Q: The target is a DUF3806 domain-containing protein from Streptosporangiaceae.

Target sequence: MIRINIEETTMGAKAQQDPPPSDAETAAHMRDLAELFVEHSRADGYSFDWDPAFIHHLDNYCTEFVAAKPSPEVTHSVILSAGAYLGEMIVRTCGWRWVYCTNEKAAAVESPDGVRGYPHNKVAKRIHEGTTHDLEAFFKYAATGEAPRGSAARVTKPSWWRRLRSRS

Starting minibinder: QRRRRAWDDEYFEIAAELLAVMIDPDSDEEEQEEAIRELEELIESAPDYDPIILRVLKKYLKVMKRFRRSSQRRRRARRRRRRRRRR

Modelled complex:
Amino acid sequence: MIRINIEETTMGAKAQQDPPPSDAETAAHMRDLAELFVEHSRADGYSFDWDPAFIHHLDNYCTEFVAAKPSPEVTHSVILSAGAYLGEMIVRTCGWRWVYCTNEKAAAVESPDGVRGYPHNKVAKRIHEGTTHDLEAFFKYAATGEAPRGSAARVTKPSWWRRLRSRS
Amino acid sequence: QRRRRAWDDEYFEIAAELLAVMIDPDSDEEEQEEAIRELEELIESAPDYDPIILRVLKKYLKVMKRFRRSSQRRRRARRRRRRRRRR
């Protein structure tokens, strides 16, 4: 059982909290996490690479991952690493860049036009909510500018990791 | 077969937990150092393991060490900005 205690957050240290990571630091972290996904998935029998043709395998990977009923700890790691891989592919293929969003406490990929996507959140939704969250479609939107049905890309609330902590 | 070996491996469950410590904004320097030492011990305790598993664990370690370096750099920068020295 995981206990959530807001008072254990050091409110008295708020003025002394470390500054948020820079965009450059974020990009380095996301690249390392994307590399972790590639290596971890090879142990799972997948052959992900840095060619955008591999993106279509990512939805199948998530489907098989959910069917294996992984622990919350492994689920968190896969969300981080697979989200980083998806975002890194958007950066490399589409010329977007990693940014750190202080309000969301999350990394995002940002287009030259200022459109933001949250690949970790998209993977989390795919894993927790199912096949209505299409990762290849998310990538193709970044690559072609073809808008998803009826929605503008907007800042999303990053609540998935808090739900994992409160449910254990 | 529906399960993949890496997803079900206890070593990867431990590594994932330790990575979560590194990226948690509430983790302090001591907690981060302990997590890294624990992963290093895990790697040493599994020398006869599948070479693929060991390679993945070492990648976890690389990721965690980058987070530590970034955290240390940010803490150092914060301390310098807070300090005023009269000489």
């Amino acid at each position: 059982m995981i206990r959530i205690n807001i008072e254990e957050t050091t409110m008295g240290a708020k003025a002394q909290q470390d500054p948020p990571p820079s965009d450059a630091e974020t990009a380095a972290h996301m690249r390392d996490l994307a590399e972790l996904f590639v290596e971890h998935s090879r142990a799972d029998g997948y052959s992900f690479d840095w060619d955008p043709a591999f993106i279509h395998h990512l939805d199948n990977y998530c489907t098989e991952f959910v069917a294996a009923k992984p622990s919350p700890e492994v689920t968190h790691s896969v969300i981080l690493s697979a989200g980083a891989y998806l975002g890194e592919m958007i950066v490399r293929t589409c010329g977007w860049r990693w940014v750190y969003c202080t309000n969301e406490k999350a990394a995002a990929v940002e287009s030259p036009d200022g459109v933001r996507g949250y690949p970790h959140n998209k993977v989390a939704k795919r894993i927790h909510e199912g096949t209505t969250h299409d990762l290849e479609a998310f990538f193709k939107y970044a690559a072609t500018g073809e808008a998803p049905r009826g929605s503008a890309a907007r800042v999303t609330k990053p609540s998935w990791w808090r739900r994992l902590r409160s449910r254990s | 077969q529906r399960r993949r070996r890496a997803w079900d491996d206890e070593y990867f469950e431990i590594a994932a937990e330790l990575l979560a410590v590194m990226i948690d904004p509430d983790s302090d320097e001591e907690e981060q150092e302990e997590a890294i030492r624990e992963l290093e011990e895990l790697i040493e305790s599994a020398p006869d393991y599948d070479p693929i598993i060991l390679r993945v664990l070492k990648k976890y370690l690389k990721v965690m060490k980058r987070f530590r370096r970034s955290s240390q750099r940010r803490r150092r920068a914060r301390r310098r900005r807070r300090r005023r020295r009269r000489r």

A: All structures and effects on binding here are computed by a model, not measured.

Q: The first round makes L19R in the binder's first helix, with R74Y and R81M in its third. What happens?

A: The design ranks far lower than the start, which remains the current lead. Binder Arg74 had paired with target Glu25 and hydrogen-bonded to the backbone of target Pro19, while the other two replaced residues only grazed the target. Tyrosine cannot keep that charge pair, but the model finds no reliable placement for this variant, so the cause is uncertain.

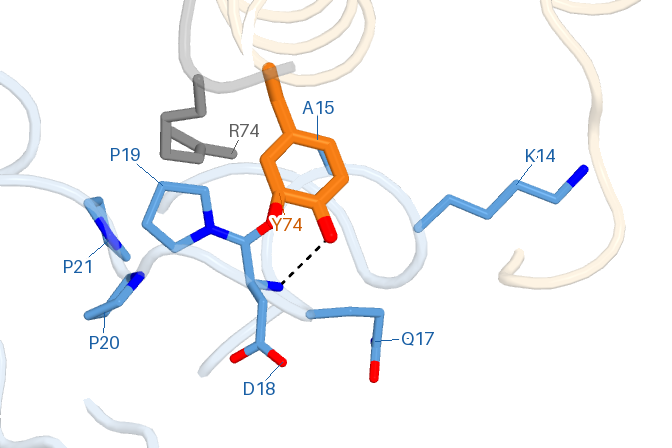
R74Y near target Asp18 and Pro19, with the old side chain gray, the new one orange and target residues blue. These views use one predicted model apiece and draw its polar contacts as dashes; the text goes by what most predictions agree on, which may be fewer bonds.

Q: What about R66F, S70L and R74F, all in the third helix?

A: The modelled interaction gets much weaker. The binder shifts, giving up salt bridges to target Asp32 and Glu25 and a hydrogen bond to target His29. Binder Phe66 rests against that histidine, but the other new side chains find little to hold. This acidic stretch seems to suit polar partners.

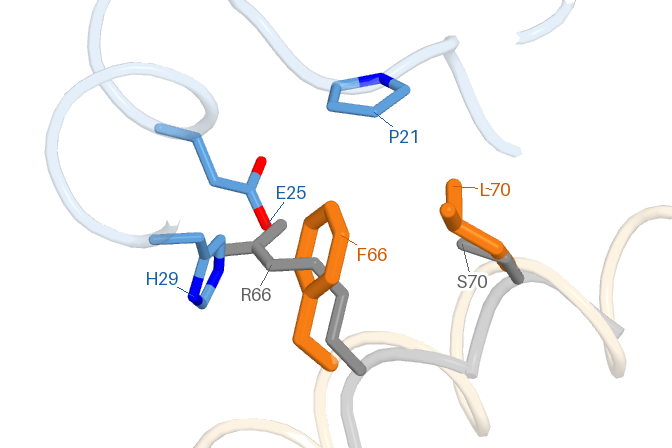
R66F and S70L near target Glu25 and His29, with the old binder overlaid on the new pose.

Q: And the loop mutations R4F, D24N and P25L?

A: They are expected to help, and this becomes the current lead. Binder Arg4 lay against target Asp44 alone; phenylalanine also reaches target Tyr46, Tyr61, Glu64 and Phe65, an aromatic-rich patch suited to a ring. Binder Leu25 meets target Pro21 and Tyr100, where proline had no lasting contact, while Asn24 stays unengaged. Either hydrophobic addition could explain the gain.

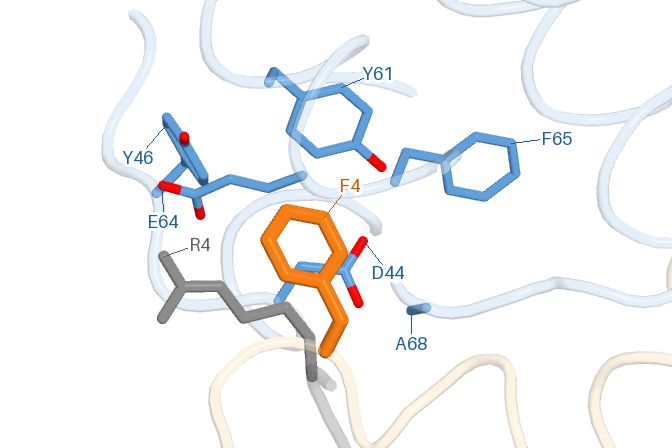
R4F among target Asp44, Tyr46, Tyr61 and Phe65.

Q: How do E17N, E38P and F67K fare, one in each helix?

A: They rank far lower, with no dependable binding pose. Binder Glu17 sat near the like charge of target Glu73, Glu38 was off the interface, and Phe67 lay against target His29 and Leu33. Losing that ring or disrupting the second helix with proline might outweigh any relief of repulsion.

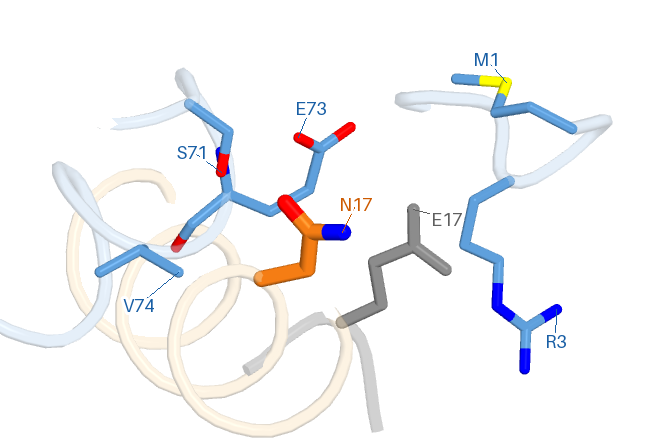
E17N near target Glu73 and Val74, with the variant overlaid on the earlier pose.

Q: What comes of I23Y in the first helix, D26N just after it, and R78K in the third?

A: The ranking is about level, so the current lead stays. Although the binder shifts, its Tyr23 covers target Leu33 and Leu80 as isoleucine did, and Asn26 remains peripheral. Binder Lys78 trades a salt bridge with target Asp18 for a hydrogen bond to the backbone of target Gln17, perhaps an even exchange.

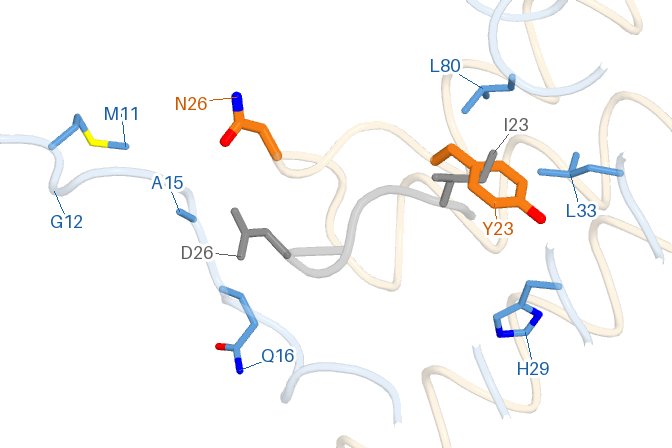
I23Y and D26N near target Ala15, Leu33 and Leu80.

Q: Suppose the binder takes E13Q and A16D in the first helix, plus R78E?

A: That is expected to hurt badly. Binder Gln13 keeps target Val74 but loses Ser71. Binder Asp16 hydrogen-bonds to target Ser77, which loses its bond to binder Tyr60. The charge reversal at binder position 78 removes the salt bridge to target Asp18, and new acids plausibly suit this acidic surface poorly.

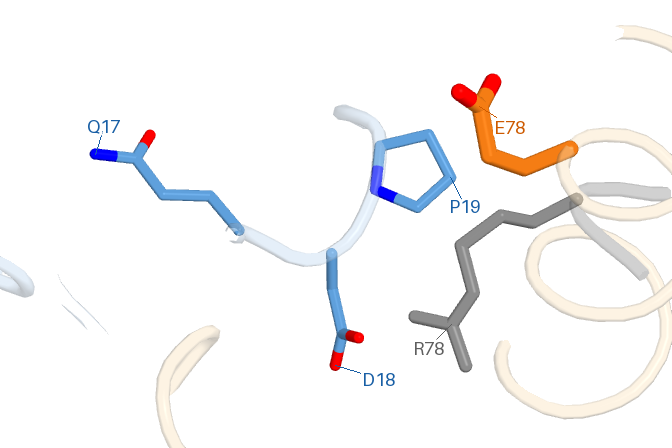
R78E beside target Gln17, Asp18 and Pro19.

Q: How about L25M, with V63Y and S70Y in the third helix?

A: The design drops far down the ranking. The tyrosines add contacts with target Leu33 and His29, but the binder moves: its Met25 leaves target Pro21 and Tyr100, and its Phe67 loses target Leu33. The bulky rings may displace existing packing.

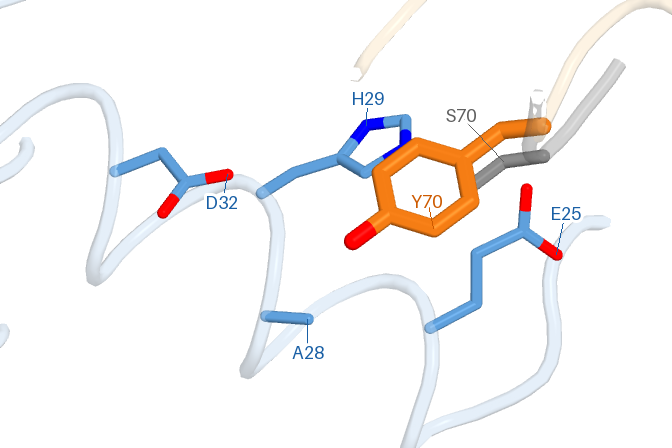
S70Y near target Glu25, His29 and Asp32.

Q: What do A6H in the opening loop, L19F and R66K do?

A: The modelled interaction weakens. Binder His6 and Phe19 press more closely than their predecessors on target Ala43 and on Leu33 and Leu36, respectively, and Lys66 preserves the salt bridge to target Asp32. Binder Arg78 loses some packing, but the contacts don't clearly explain the decline.

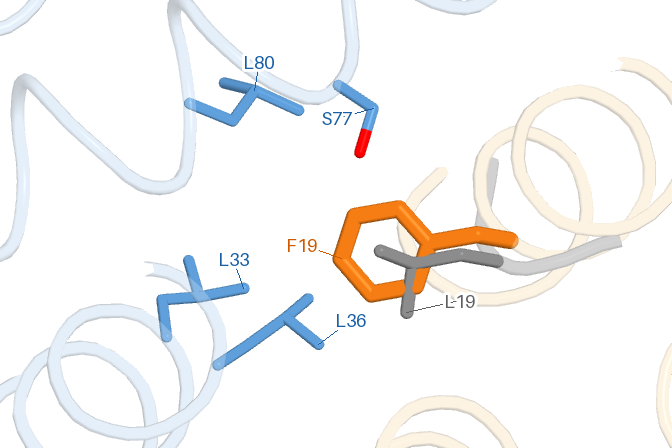
L19F beside target Leu33 and Leu36.

Q: And R3F in the opening loop, together with E17A and L25E?

A: This ranks lower. Binder Phe3 cannot keep arginine's salt bridge to target Glu64, and Ala17 only brushes target Glu73. In a shifted pose, binder Glu25 hydrogen-bonds to target Tyr100 but gives up leucine's packing there and on Pro21, possibly a poor trade.

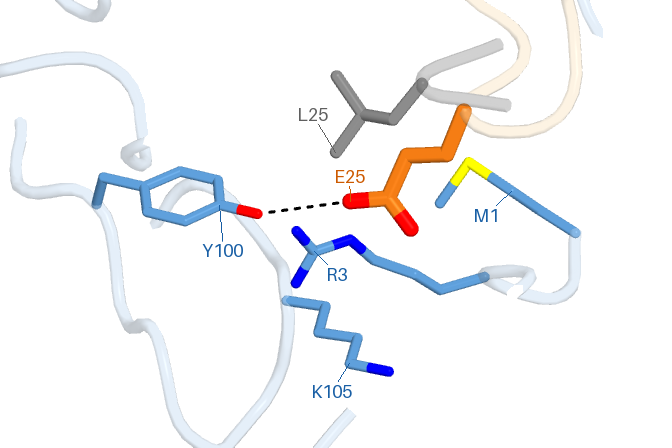
L25E near target Tyr100 and Lys105, with the old binder overlaid on the new pose.

Q: What follows from W7L in the opening loop, with E13K and I23T?

A: The modelled interaction gets stronger, and all three enter the current lead. Binder Leu7 touches target Phe65 and Pro70, giving up tryptophan's broader reach and its hydrogen bond to target Asp44. Binder Thr23 retains only target Leu80. Binder Lys13 lies against target Glu73, so replacing an acid with a base may help, though no variant isolates it.

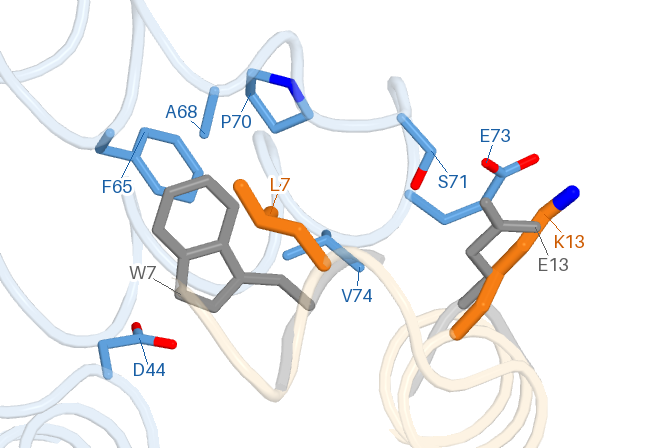
W7L and E13K near target Phe65, Pro70 and Glu73.

Q: What about R3K and A6V in that loop, and A20L in the first helix?

A: The design ranks higher and takes over as the current lead. Both alanines had scarcely reached the target. Now binder Val6 sits against target Ala43 and Asp44, and Leu20 against target His76 and Ser77. Binder Lys3 has no stable contact, but residues 5 to 7 make backbone hydrogen bonds with target Asp44. Fuller packing and a better anchored loop probably both contribute.

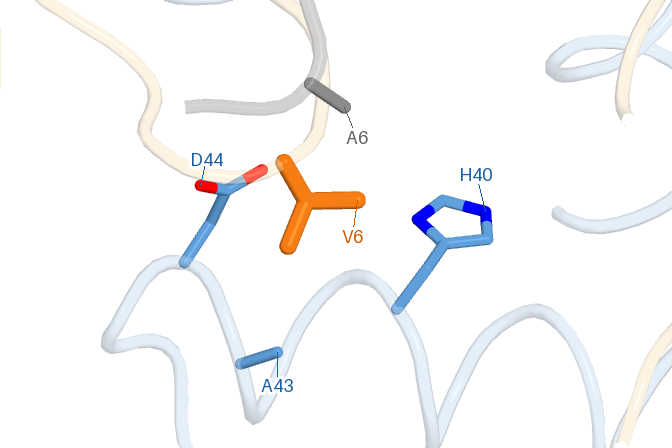
A6V beside target His40, Ala43 and Asp44.

Q: How do the loop mutations Q1M and S27P do alongside R75L in the third helix?

A: They are expected to hurt greatly. Binder positions 1 and 27 contribute little before or after, but Leu75 cannot keep arginine's salt bridge to target Asp18. The pose also changes, pulling binder Phe12 off target His40 and binder Leu25 off target Pro21. The lost charge or proline's rigidity could be responsible.

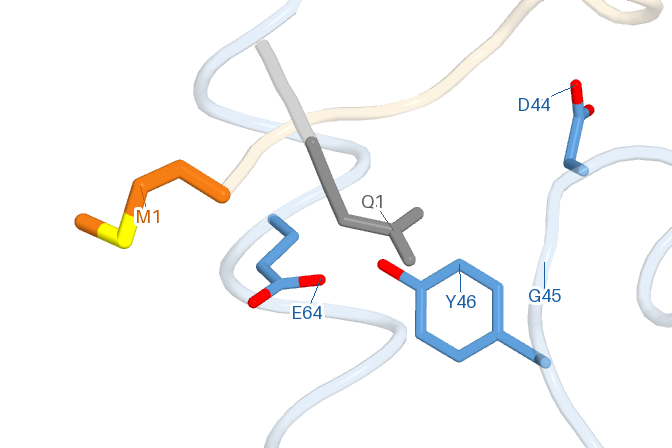
Q1M near target Asp44, Tyr46 and Glu64.

Q: And D8L in the opening loop, with Y60F and R83P in the third helix?

A: The ranking hardly moves, and the mutations are not kept. Binder Leu8 gains a contact with target Pro70, Phe60 keeps target Leu36 but loses His40, and position 83 stays off the interface. Gains and losses may cancel.

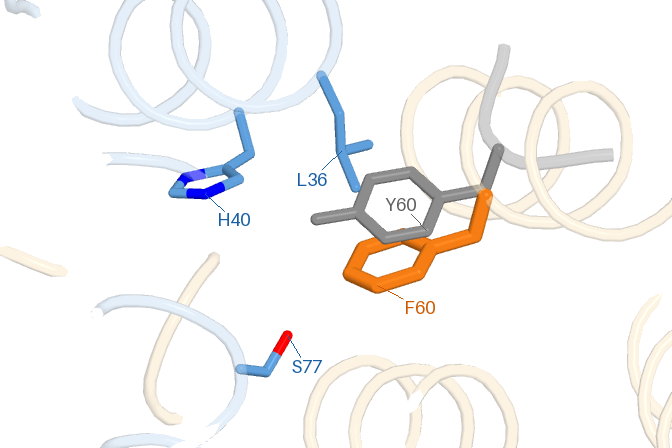
Y60F near target Leu36, His40 and Ser77.

Q: What happens with F4I, L20V and R75L?

A: The modelled interaction gets weaker. Binder Ile4 keeps target Asp44 and Phe65 but misses Tyr46, Glu64 and Ala68. Binder Val20 no longer reaches target Ser77, and Leu75 again forfeits the salt bridge to target Asp18. The smaller side chains seem to underfill their sites.

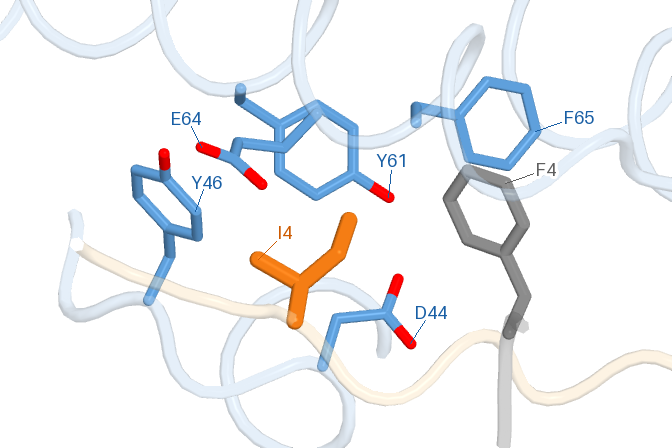
F4I near target Asp44, Tyr46 and Phe65, with the old binder overlaid on the new pose.

Q: And K3R, F4R and L25E?

A: This variant ranks lower. Neither new arginine holds on to the target, so the ring's packing is gone, as are backbone bonds from binder Arg5 and Leu7 to target Asp44. The binder shifts, and its Glu25 abandons target Pro21 and Tyr100, pairing with the target's Arg3 but approaching the target's acidic Glu8. Both lost hydrophobic contacts likely matter.

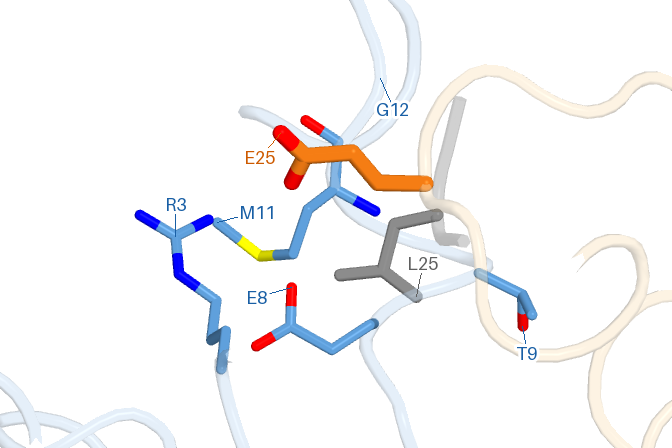
L25E near target Arg3, Glu8 and Met11, with the old binder overlaid on the new pose.

Q: Which design is best overall?

A: The one from round eleven, which ranks far above the start and has a confidently predicted interface. It carries R3K, R4F, A6V, W7L, E13K, A20L, I23T, D24N and P25L.

Final sequence: QRKFRVLDDEYFKIAAELLLVMTNLDSDEEEQEEAIRELEELIESAPDYDPIILRVLKKYLKVMKRFRRSSQRRRRARRRRRRRRRR

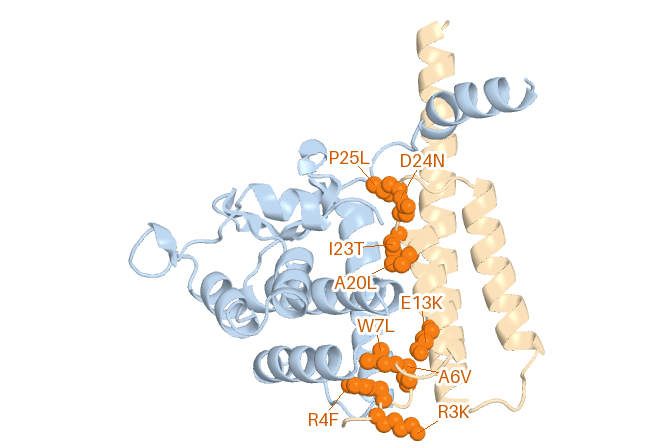
The final complex, with the target pale blue, the binder pale orange and side chains that differ from the start as orange spheres.

Q: What does this target want from a binder?

A: The predictions favor an aromatic ring at binder position 4 against target Tyr46 and Phe65, followed by a loop whose backbone bonds to target Asp44. They favor leucines at binder positions 20 and 25, meeting target His76 and Ser77, and Pro21 and Tyr100, respectively. Between these sites, binder Leu19, Tyr60, Val63 and Phe67 cover the hydrophobic patch at target Leu33 and Leu36.

The target's acids appear to want positive partners: binder Lys59 for Glu35, Arg66 for Asp32, Arg74 for Glu25, and Arg75 and Arg78 for Asp18. Designs rank lower when those arginines become hydrophobic or acidic, when binder positions 63 and 70 grow bulky, or when Phe4 or Leu25 is replaced. Since mutations always come in groups, each of these preferences is an inference.